The target is an ABM domain-containing protein from Rhodobacterales.

Target sequence: MAQMMNCIKFKPKAGSHDALYKAIAIYLRDYPLPETVRLSAHDIGDGEHALIGFWGDLEDLADVLSNRIDNRFSDVIKPFVTPYPSGDEFQSFSGPGIDYNAFLESDD

Starting nanobody, numbered sequentially: QVQLVETGGGLVQAGGSLRLSCATSGFESEYYVMGWYRQAPGKERELVASISNEGRTKYADSVKGRFTISRDNAKNTISLEMNSLKPDDTAVYYCNIIDIARFDPLNWGQGTQVTVSS

Modelled complex:
């Protein structure tokens, strides 16, 4: 059951697709995630890709990031992406899950 | 931009106490964990204590019962009360914020030196 979603998006440089995803795969092998975490990568158009993940809760995601505080994801992908105008190698958003089916039971 | 400033370090005798403070500015996230880390010479930086936006705390085993992390939401500051200090607690102490929306930790500040003499 996913309790926290995180999505990052980034702009791979032309010609860098295979190198980028090899670097990501190596990073995730070297800094493994809990088996309950689900990640997938997607081409979302307009030169952007997205990596979306579902996490047990905020503390689980924060624990993973805390253990990588000197081995940042942005540094791993930096050679292979065009930064956004902000200077960031990726943009990110997160939020807790909403169980919309719970609203079917509100009139009991 | 988010900025972090650590203060409160110093020289103290074993058994003594110190209170560290971390002032944050420019931080506007609803989902985060704030933490204190330390790095002794020749060693990797380690998590000492953390506190989430909902107030959940975690501590390294080596400091449980001796250190207390707390947060003042009105001032966006976090503090680390360190009691019963040992020479092994000697390190540079850093605060950091993990903003879940950013997915990466912030850049480190300068840190504050804590030295515990025997």
């Amino acid at each position: 059951m996913a309790q926290m979603m995180n999505c990052i998006k980034f702009k791979p440089k032309a010609g860098s697709h295979d190198a980028l995803y090899k670097a990501i795969a190596i990073y995730l092998r070297d800094y493994p995630l809990p088996e309950t975490v689900r990640l997938s990568a997607h081409d979302i158009g307009d030169g952007e890709h997205a990596l979306i993940g579902f996490w047990g809760d905020l503390e689980d995601l924060a624990d993973v990031l805390s253990n990588r505080i000197d081995n940042r994801f942005s540094d791993v992908i930096k050679p292979f992406v065009t930064p956004y105008p902000s200077g960031d190698e990726f943009q990110s958003f997160s939020g807790p899950g909403i169980d919309y089916n719970a609203f079917l039971e509100s009139d009991d | 931009q988010v900025q972090l400033v650590e203060t409160g370090g110093g020289l103290v005798q074993a058994g003594g106490s110190l209170r560290l403070s971390c002032a944050t500015s420019g931080f506007e996230s609803e989902y985060y964990v704030m933490g204190w880390y330390r790095q002794a010479p020749g060693k990797e930086r380690e998590l000492v204590a953390s506190i989430s936006n909902e107030g959940r705390t975690k501590y390294a085993d080596s400091v449980k019962g001796r250190f207390t992390i707390s947060r003042d939401n009105a001032k966006n500051t976090i503090s680390l009360e360190m009691n019963s200090l040992k020479p092994d607690d000697t390190a540079v102490y850093y605060c950091n914020i993990i903003d879940i929306a950013r997915f990466d930790p912030l850049n480190w500040g300068q840190g504050t030196q804590v030295t515990v003499s025997s």

All structures and outcomes here are computed predictions, untested by experiment.

The first trial is p.Tyr31Leu + p.Asn53Ser. The binder's Tyr31, in CDR1, rests on target Leu58 and Pro96, while Asn53, in CDR2, grazes Leu58. Predicted affinity is about the same, and the starting design stays. Leu31 only brushes target Met4 and Leu58, and Ser53 remains marginal, suggesting that the aromatic ring is dispensable.

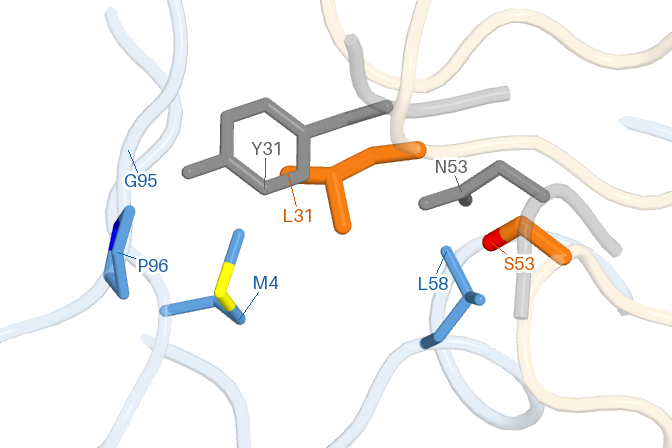
p.Tyr31Leu + p.Asn53Ser near target Met4, Leu58 and Pro96, with old side chains gray, new ones orange and target residues blue. Here and below, any dashes link polar atoms that lie close in one sampled model; some don't hold up in repeat predictions, and the text doesn't count them.

In p.Tyr31Trp + p.Ile98Val, the same tyrosine changes along with CDR3's Ile98, which lies against the target's helical Leu65 and Ser66. Computed binding hardly moves, and neither mutation is kept. Trp31 retains target Pro96, while Val98 covers Ala62, Leu65 and Ser66, so a smaller hydrophobic residue seems tolerable here.

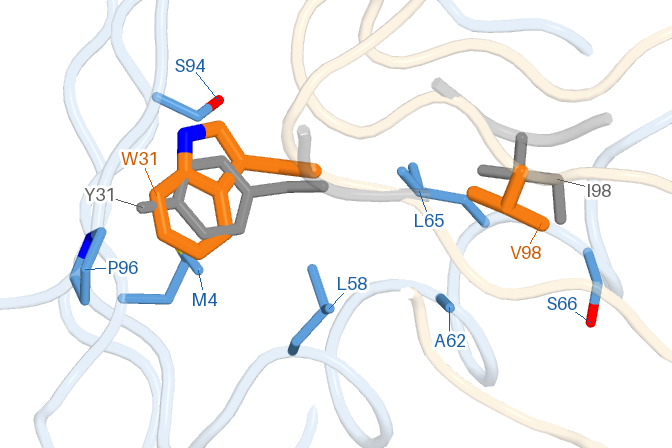
p.Tyr31Trp + p.Ile98Val beside target Ala62, Leu65, Ser66 and Pro96.

The trial p.Ala101Arg + p.Pro105Gln alters CDR3. The backbone of Ala101 hydrogen-bonds to target Ser92; Pro105 rests on target Ile69 and bonds through its backbone to Arg72. The variant outperforms the start in silico and becomes the best design so far. Arg101 reaches target Met4 and makes a backbone hydrogen bond to Ser94, while Gln105 only skims Arg72. A better fit against the target's strands may be responsible, though neither mutation is tested alone.

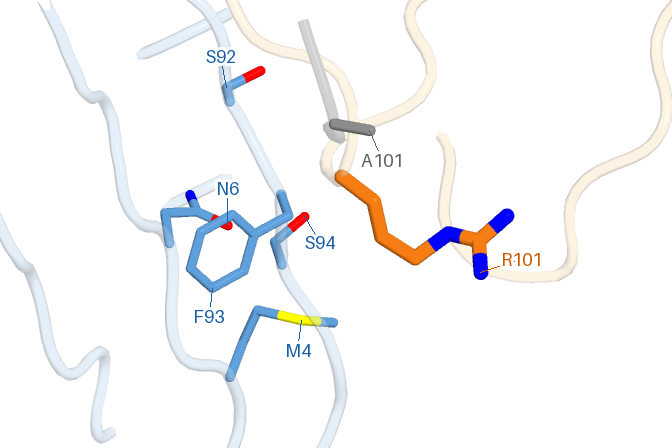
p.Ala101Arg beside target Met4, Ser92 and Ser94.

Next, p.Ile98Val + p.Arg101Leu changes the binder residues lying against target Leu65 and Met4, respectively. Predicted affinity is lower, and the pair is dropped. No reliable pose emerges. Since Val98 is tolerated in an earlier pairing, losing the arginine is the likelier cause.

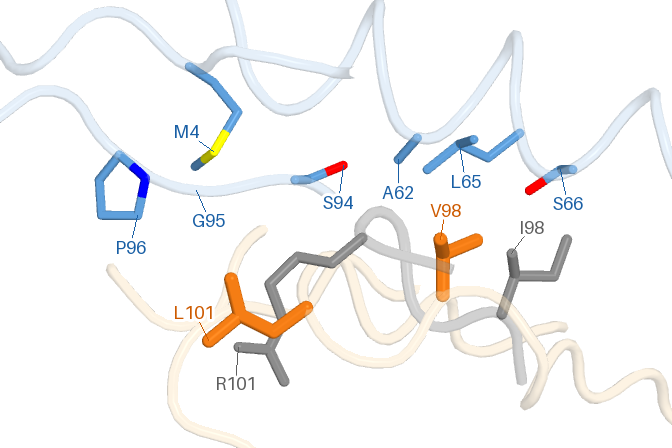
p.Ile98Val + p.Arg101Leu with target Met4, Leu65, Ser66 and Ser94.

With p.Lys58Tyr + p.Ile98Lys, the mutations fall on CDR2's Lys58, salt-bridged to target Asp63, and on the isoleucine against target Leu65. Computed binding goes down sharply, and both are discarded. The binder cannot be placed with confidence. Removing a charge pair and putting a charge beside a hydrophobic patch could each be costly.

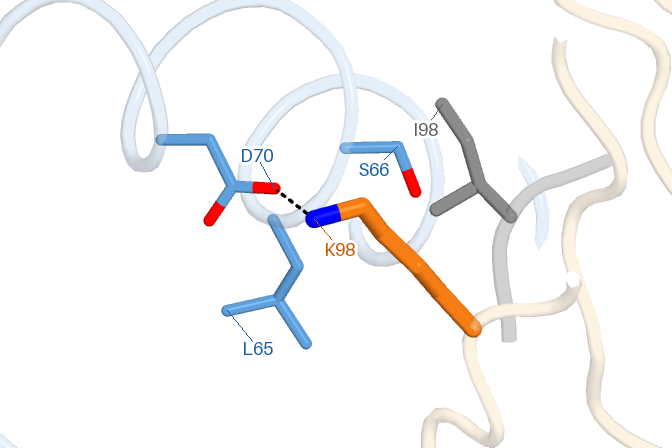
p.Ile98Lys near target Leu65, Ser66 and Asp70.

The trial p.Tyr31Leu + p.Val33Ala + p.Lys58Arg spans CDR1 and CDR2. Tyr31 now touches target Met4, Leu58 and Pro96, Val33 meets target Ala62 and Ser66, and Lys58 pairs with target Asp63. The variant greatly underperforms the best design so far in silico and is set aside. Its pose is uncertain. Given the earlier tolerance of Leu31, suspicion falls on reduced packing at 33 or altered salt-bridge geometry at 58.

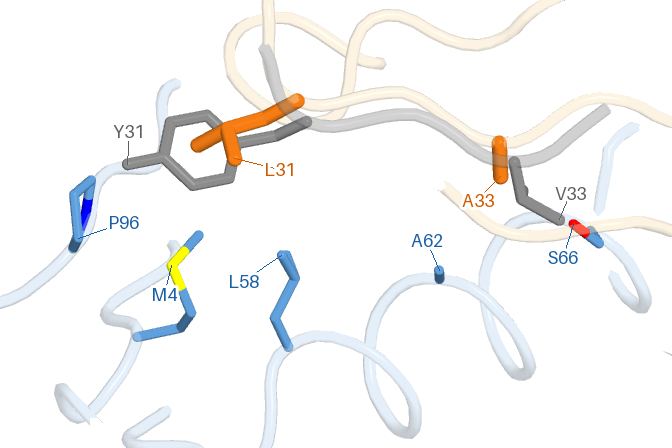
p.Tyr31Leu + p.Val33Ala with target Leu58, Ala62, Ser66 and Pro96.

In p.Ser52Asp + p.Phe103Leu, the CDR2 serine hydrogen-bonds to target Glu59, and the CDR3 phenylalanine sits among target Ile8, Leu65, Phe73 and Phe90. Predicted affinity is far lower, so neither mutation stays. No dependable pose is found, but aspartate might repel Glu59, and leucine might underfill the hydrophobic pocket.

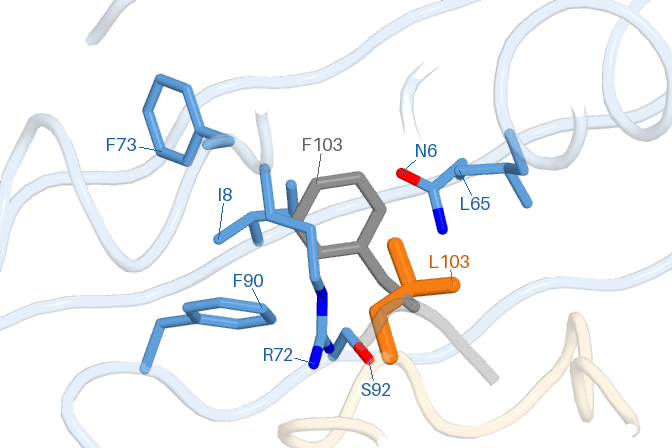
p.Phe103Leu among target Ile8, Leu65, Phe73 and Phe90.

The combination p.Tyr31Gln + p.Phe103Thr + p.Leu106Arg replaces the tyrosine by target Pro96, the pocket phenylalanine, and CDR3's Leu106, which leans on target Ile69 and Arg72. Computed binding goes down, and the set is dropped. The contacts cannot be assigned reliably. Threonine offers little hydrophobic bulk, and Arg106 could face a like charge in target Arg72.

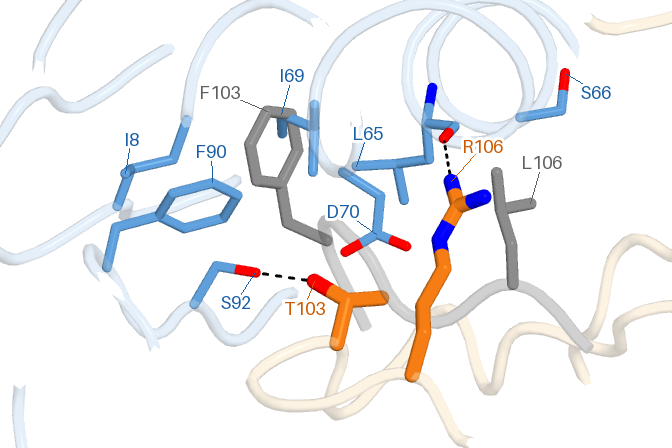
p.Phe103Thr + p.Leu106Arg near target Ile8, Leu65, Ile69 and Phe90.

Then comes p.Ser52Thr + p.Thr57Ile + p.Leu106Asp. Ser52 bonds to target Glu59, Thr57 in CDR2 has no persistent partner, and Leu106 lies against target Ile69 and Arg72. Predicted affinity is higher, and all three are carried forward. Asp106 forms a salt bridge with target Arg72, Thr52 grazes target Ala62, and Ile57 still lacks a steady contact. The new charge pair is the most plausible contributor, although the trial does not isolate it.

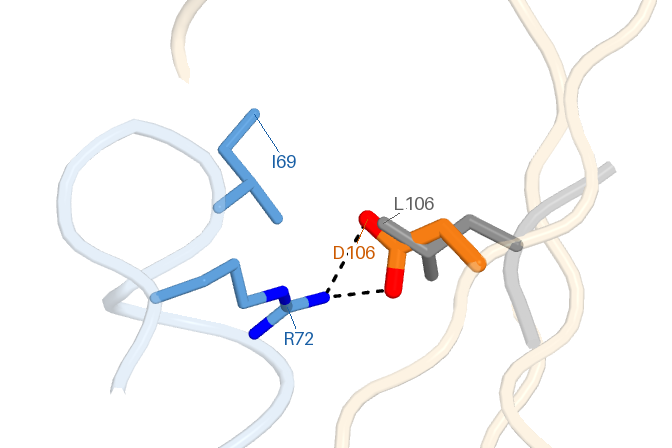
p.Leu106Asp beside target Ile69 and Arg72.

In p.Arg56His + p.Arg101Gly + p.Phe103Trp, CDR2's Arg56 starts out engaging target Glu59 and Asp63, Arg101 bonds to target Ser92 and Ser94, and Phe103 contacts target Ile8, Phe73 and Phe90. The variant underperforms by a wide margin in silico and is rejected. Without a trustworthy pose, a lost salt bridge, a loop loosened by glycine and an overfilled pocket all remain possible causes.

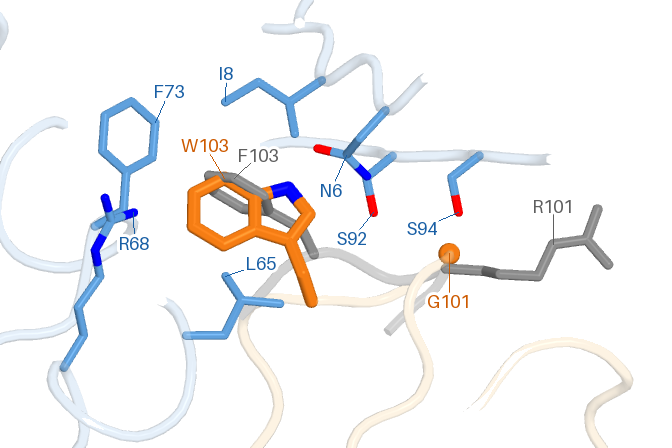
p.Arg101Gly + p.Phe103Trp with target Ile8, Phe73, Ser92 and Ser94.

The pair p.Tyr31His + p.Arg101Phe changes the tyrosine on target Met4, Leu58 and Pro96 and the arginine along target Ser92 and Ser94. Computed binding goes down, leaving the best design so far in place. Phe101 spreads over target Met4 and Ser94 through Pro96, keeping a backbone bond, while His31 retains only target Leu58. Elsewhere, binder Phe103 loses target Ile8 and binder Asp104 loses a hydrogen bond to target Ser74. Such losses may outweigh the added packing.

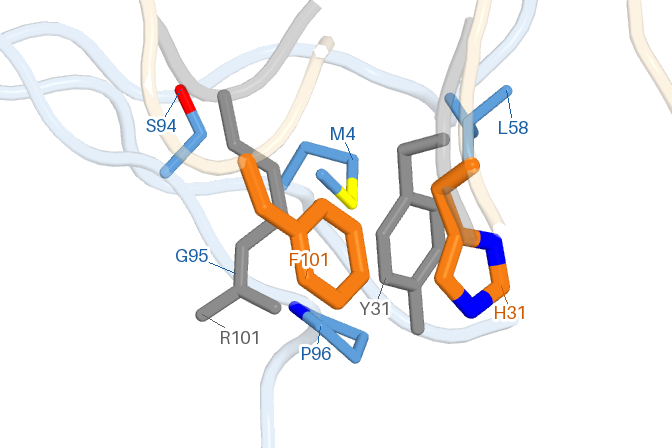
p.Tyr31His + p.Arg101Phe beside target Met4, Leu58, Ser94 and Pro96.

The single mutation p.Ile98Gln replaces the isoleucine resting on target Leu65. Predicted affinity is much lower, and isoleucine stays. Gln98 still touches Leu65 and even hydrogen-bonds to its backbone. That bond probably fails to repay the cost of stripping water from an amide at a hydrophobic site.

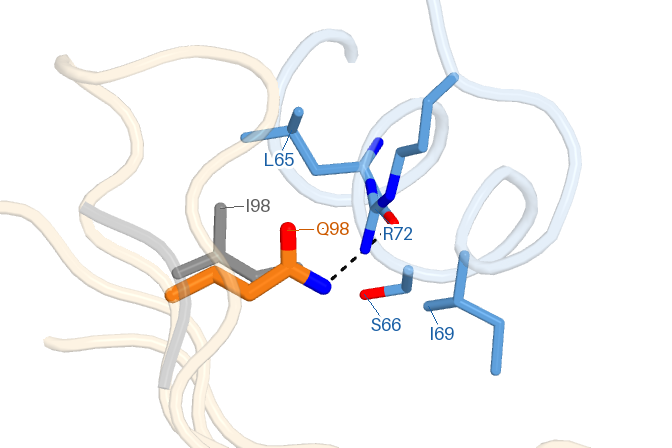
p.Ile98Gln near target Leu65, Ser66 and Ile69.

With p.Asn53Thr, the mutation falls on a CDR2 residue that has no stable target contact. The variant performs about equally in silico and is not adopted. Thr53 merely brushes target Leu58, consistent with a peripheral position.

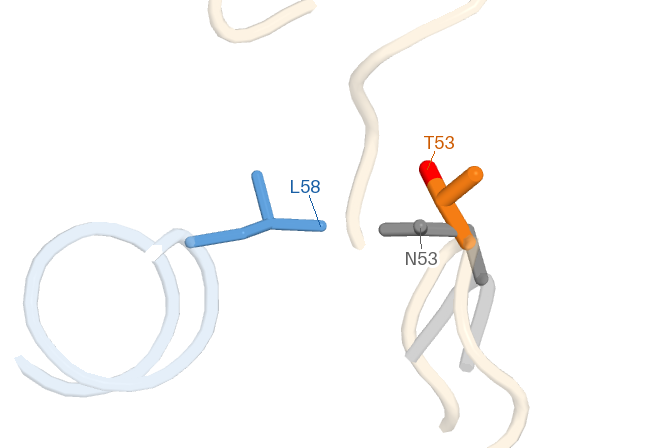
p.Asn53Thr beside target Leu58.

The trial p.Lys58His + p.Ile98Gln + p.Asp104Gln alters the partners of target Asp63 and Leu65, plus CDR3's Asp104, which hydrogen-bonds to target Arg72, Phe73 and Ser74. Computed binding goes down steeply, and none is retained. The pose is unresolved. Gln98 alone produces a large predicted loss, so the other mutations cannot be judged.

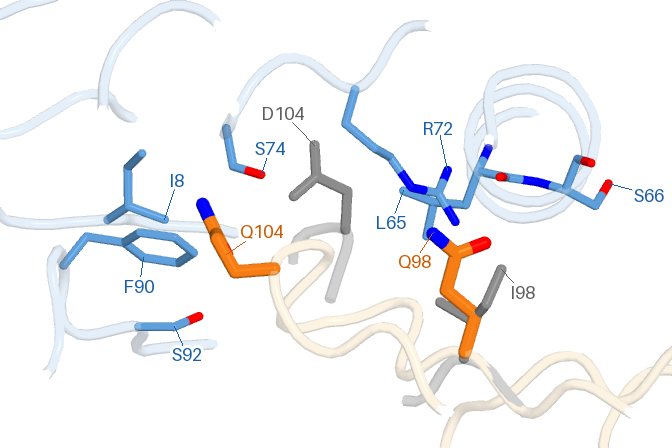
p.Ile98Gln + p.Asp104Gln, laid onto the earlier design's pose, near target Leu65, Arg72 and Ser74.

In p.Glu54Thr + p.Arg102Lys, CDR2's Glu54 lightly touches target Leu58, and CDR3's Arg102 skims target Phe90 and Ser92. The variant outperforms the best design so far in silico and replaces it. Thr54 hydrogen-bonds to target Glu59, while Lys102 stays marginal. Exchanging a negative charge for a hydroxyl near a glutamate plausibly helps, though the lysine may contribute.

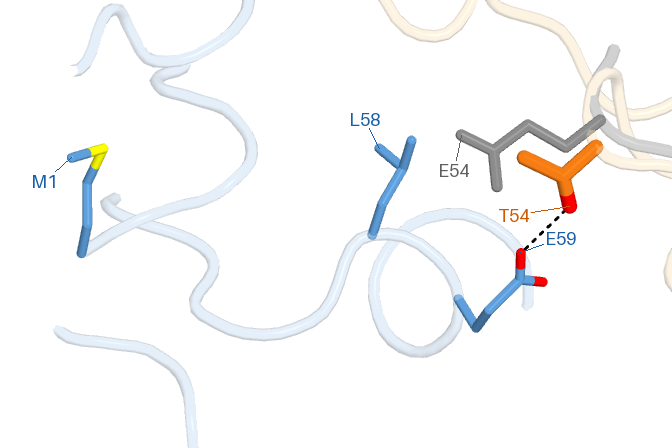
p.Glu54Thr beside target Leu58 and Glu59.

Now p.Tyr31Leu is tried alone, replacing the ring against target Met4, Leu58 and Pro96. Predicted affinity is higher, and the mutation is kept. Leu31 only grazes target Met4 and Ser94 through Pro96, but binder Leu47 and Ile98 gain contact with target Ser66, and binder Ile100 gains a backbone bond to target Ser94. Some contacts with target Arg72 and Phe73 disappear. The smaller side chain may let the binder settle differently; its neutral showing alongside Ser53 suggests that the benefit depends on context.

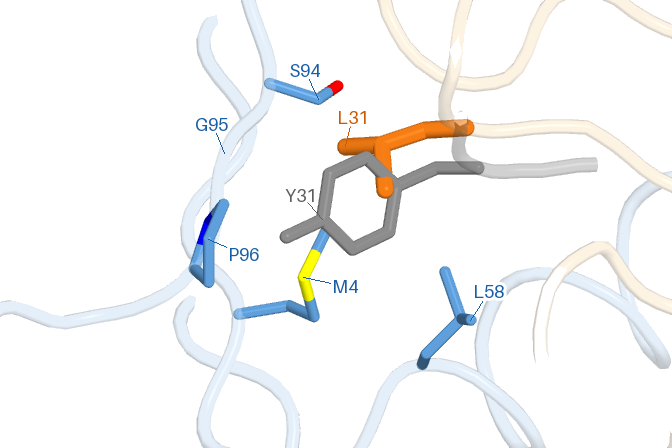
p.Tyr31Leu near target Met4, Leu58, Ser94 and Pro96.

The best design overall carries p.Tyr31Leu + p.Ser52Thr + p.Glu54Thr + p.Thr57Ile + p.Ala101Arg + p.Arg102Lys + p.Pro105Gln + p.Leu106Asp. Its predicted affinity is far higher than the starting design's, and its interface is modelled with confidence.

Final sequence: QVQLVETGGGLVQAGGSLRLSCATSGFESELYVMGWYRQAPGKERELVASITNTGRIKYADSVKGRFTISRDNAKNTISLEMNSLKPDDTAVYYCNIIDIRKFDQDNWGQGTQVTVSS

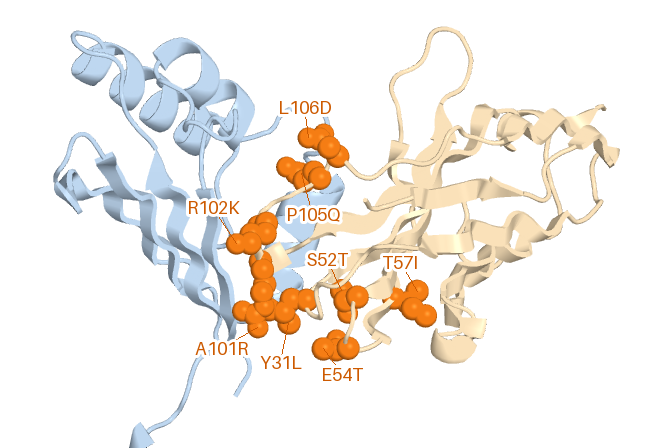
The final complex, with the target pale blue, the binder pale orange and side chains that differ from the start as orange spheres.

Against this target, the predictions favor a hydrophobic CDR3 core: Ile98 on target Leu65, Ile100 along the target helix from Leu58 to Leu65, and Phe103 in the target pocket around Ile8 and Phe90. Binder Val33 and the framework's Tyr37, Arg45, Leu47 and Trp108 extend the packing over target Ala62, Ser66 and Ile69. Arginine is favored at binder position 101, whose backbone bonds to the target strand at Ser92 and Ser94, and leucine suits position 31 in the final setting.

Around that core, they favor complementary polar groups: Thr52 and Thr54 for target Glu59, Lys58 for target Asp63, Arg45 for target Asp70, Asp106 for target Arg72, and Gln105 for the target backbone at Leu65 and Arg68. The clearest thing to avoid is a polar side chain at binder position 98. Replacing Phe103, Lys58 or Arg101 also consistently accompanies lower predicted affinity, although that evidence comes only from combined mutations.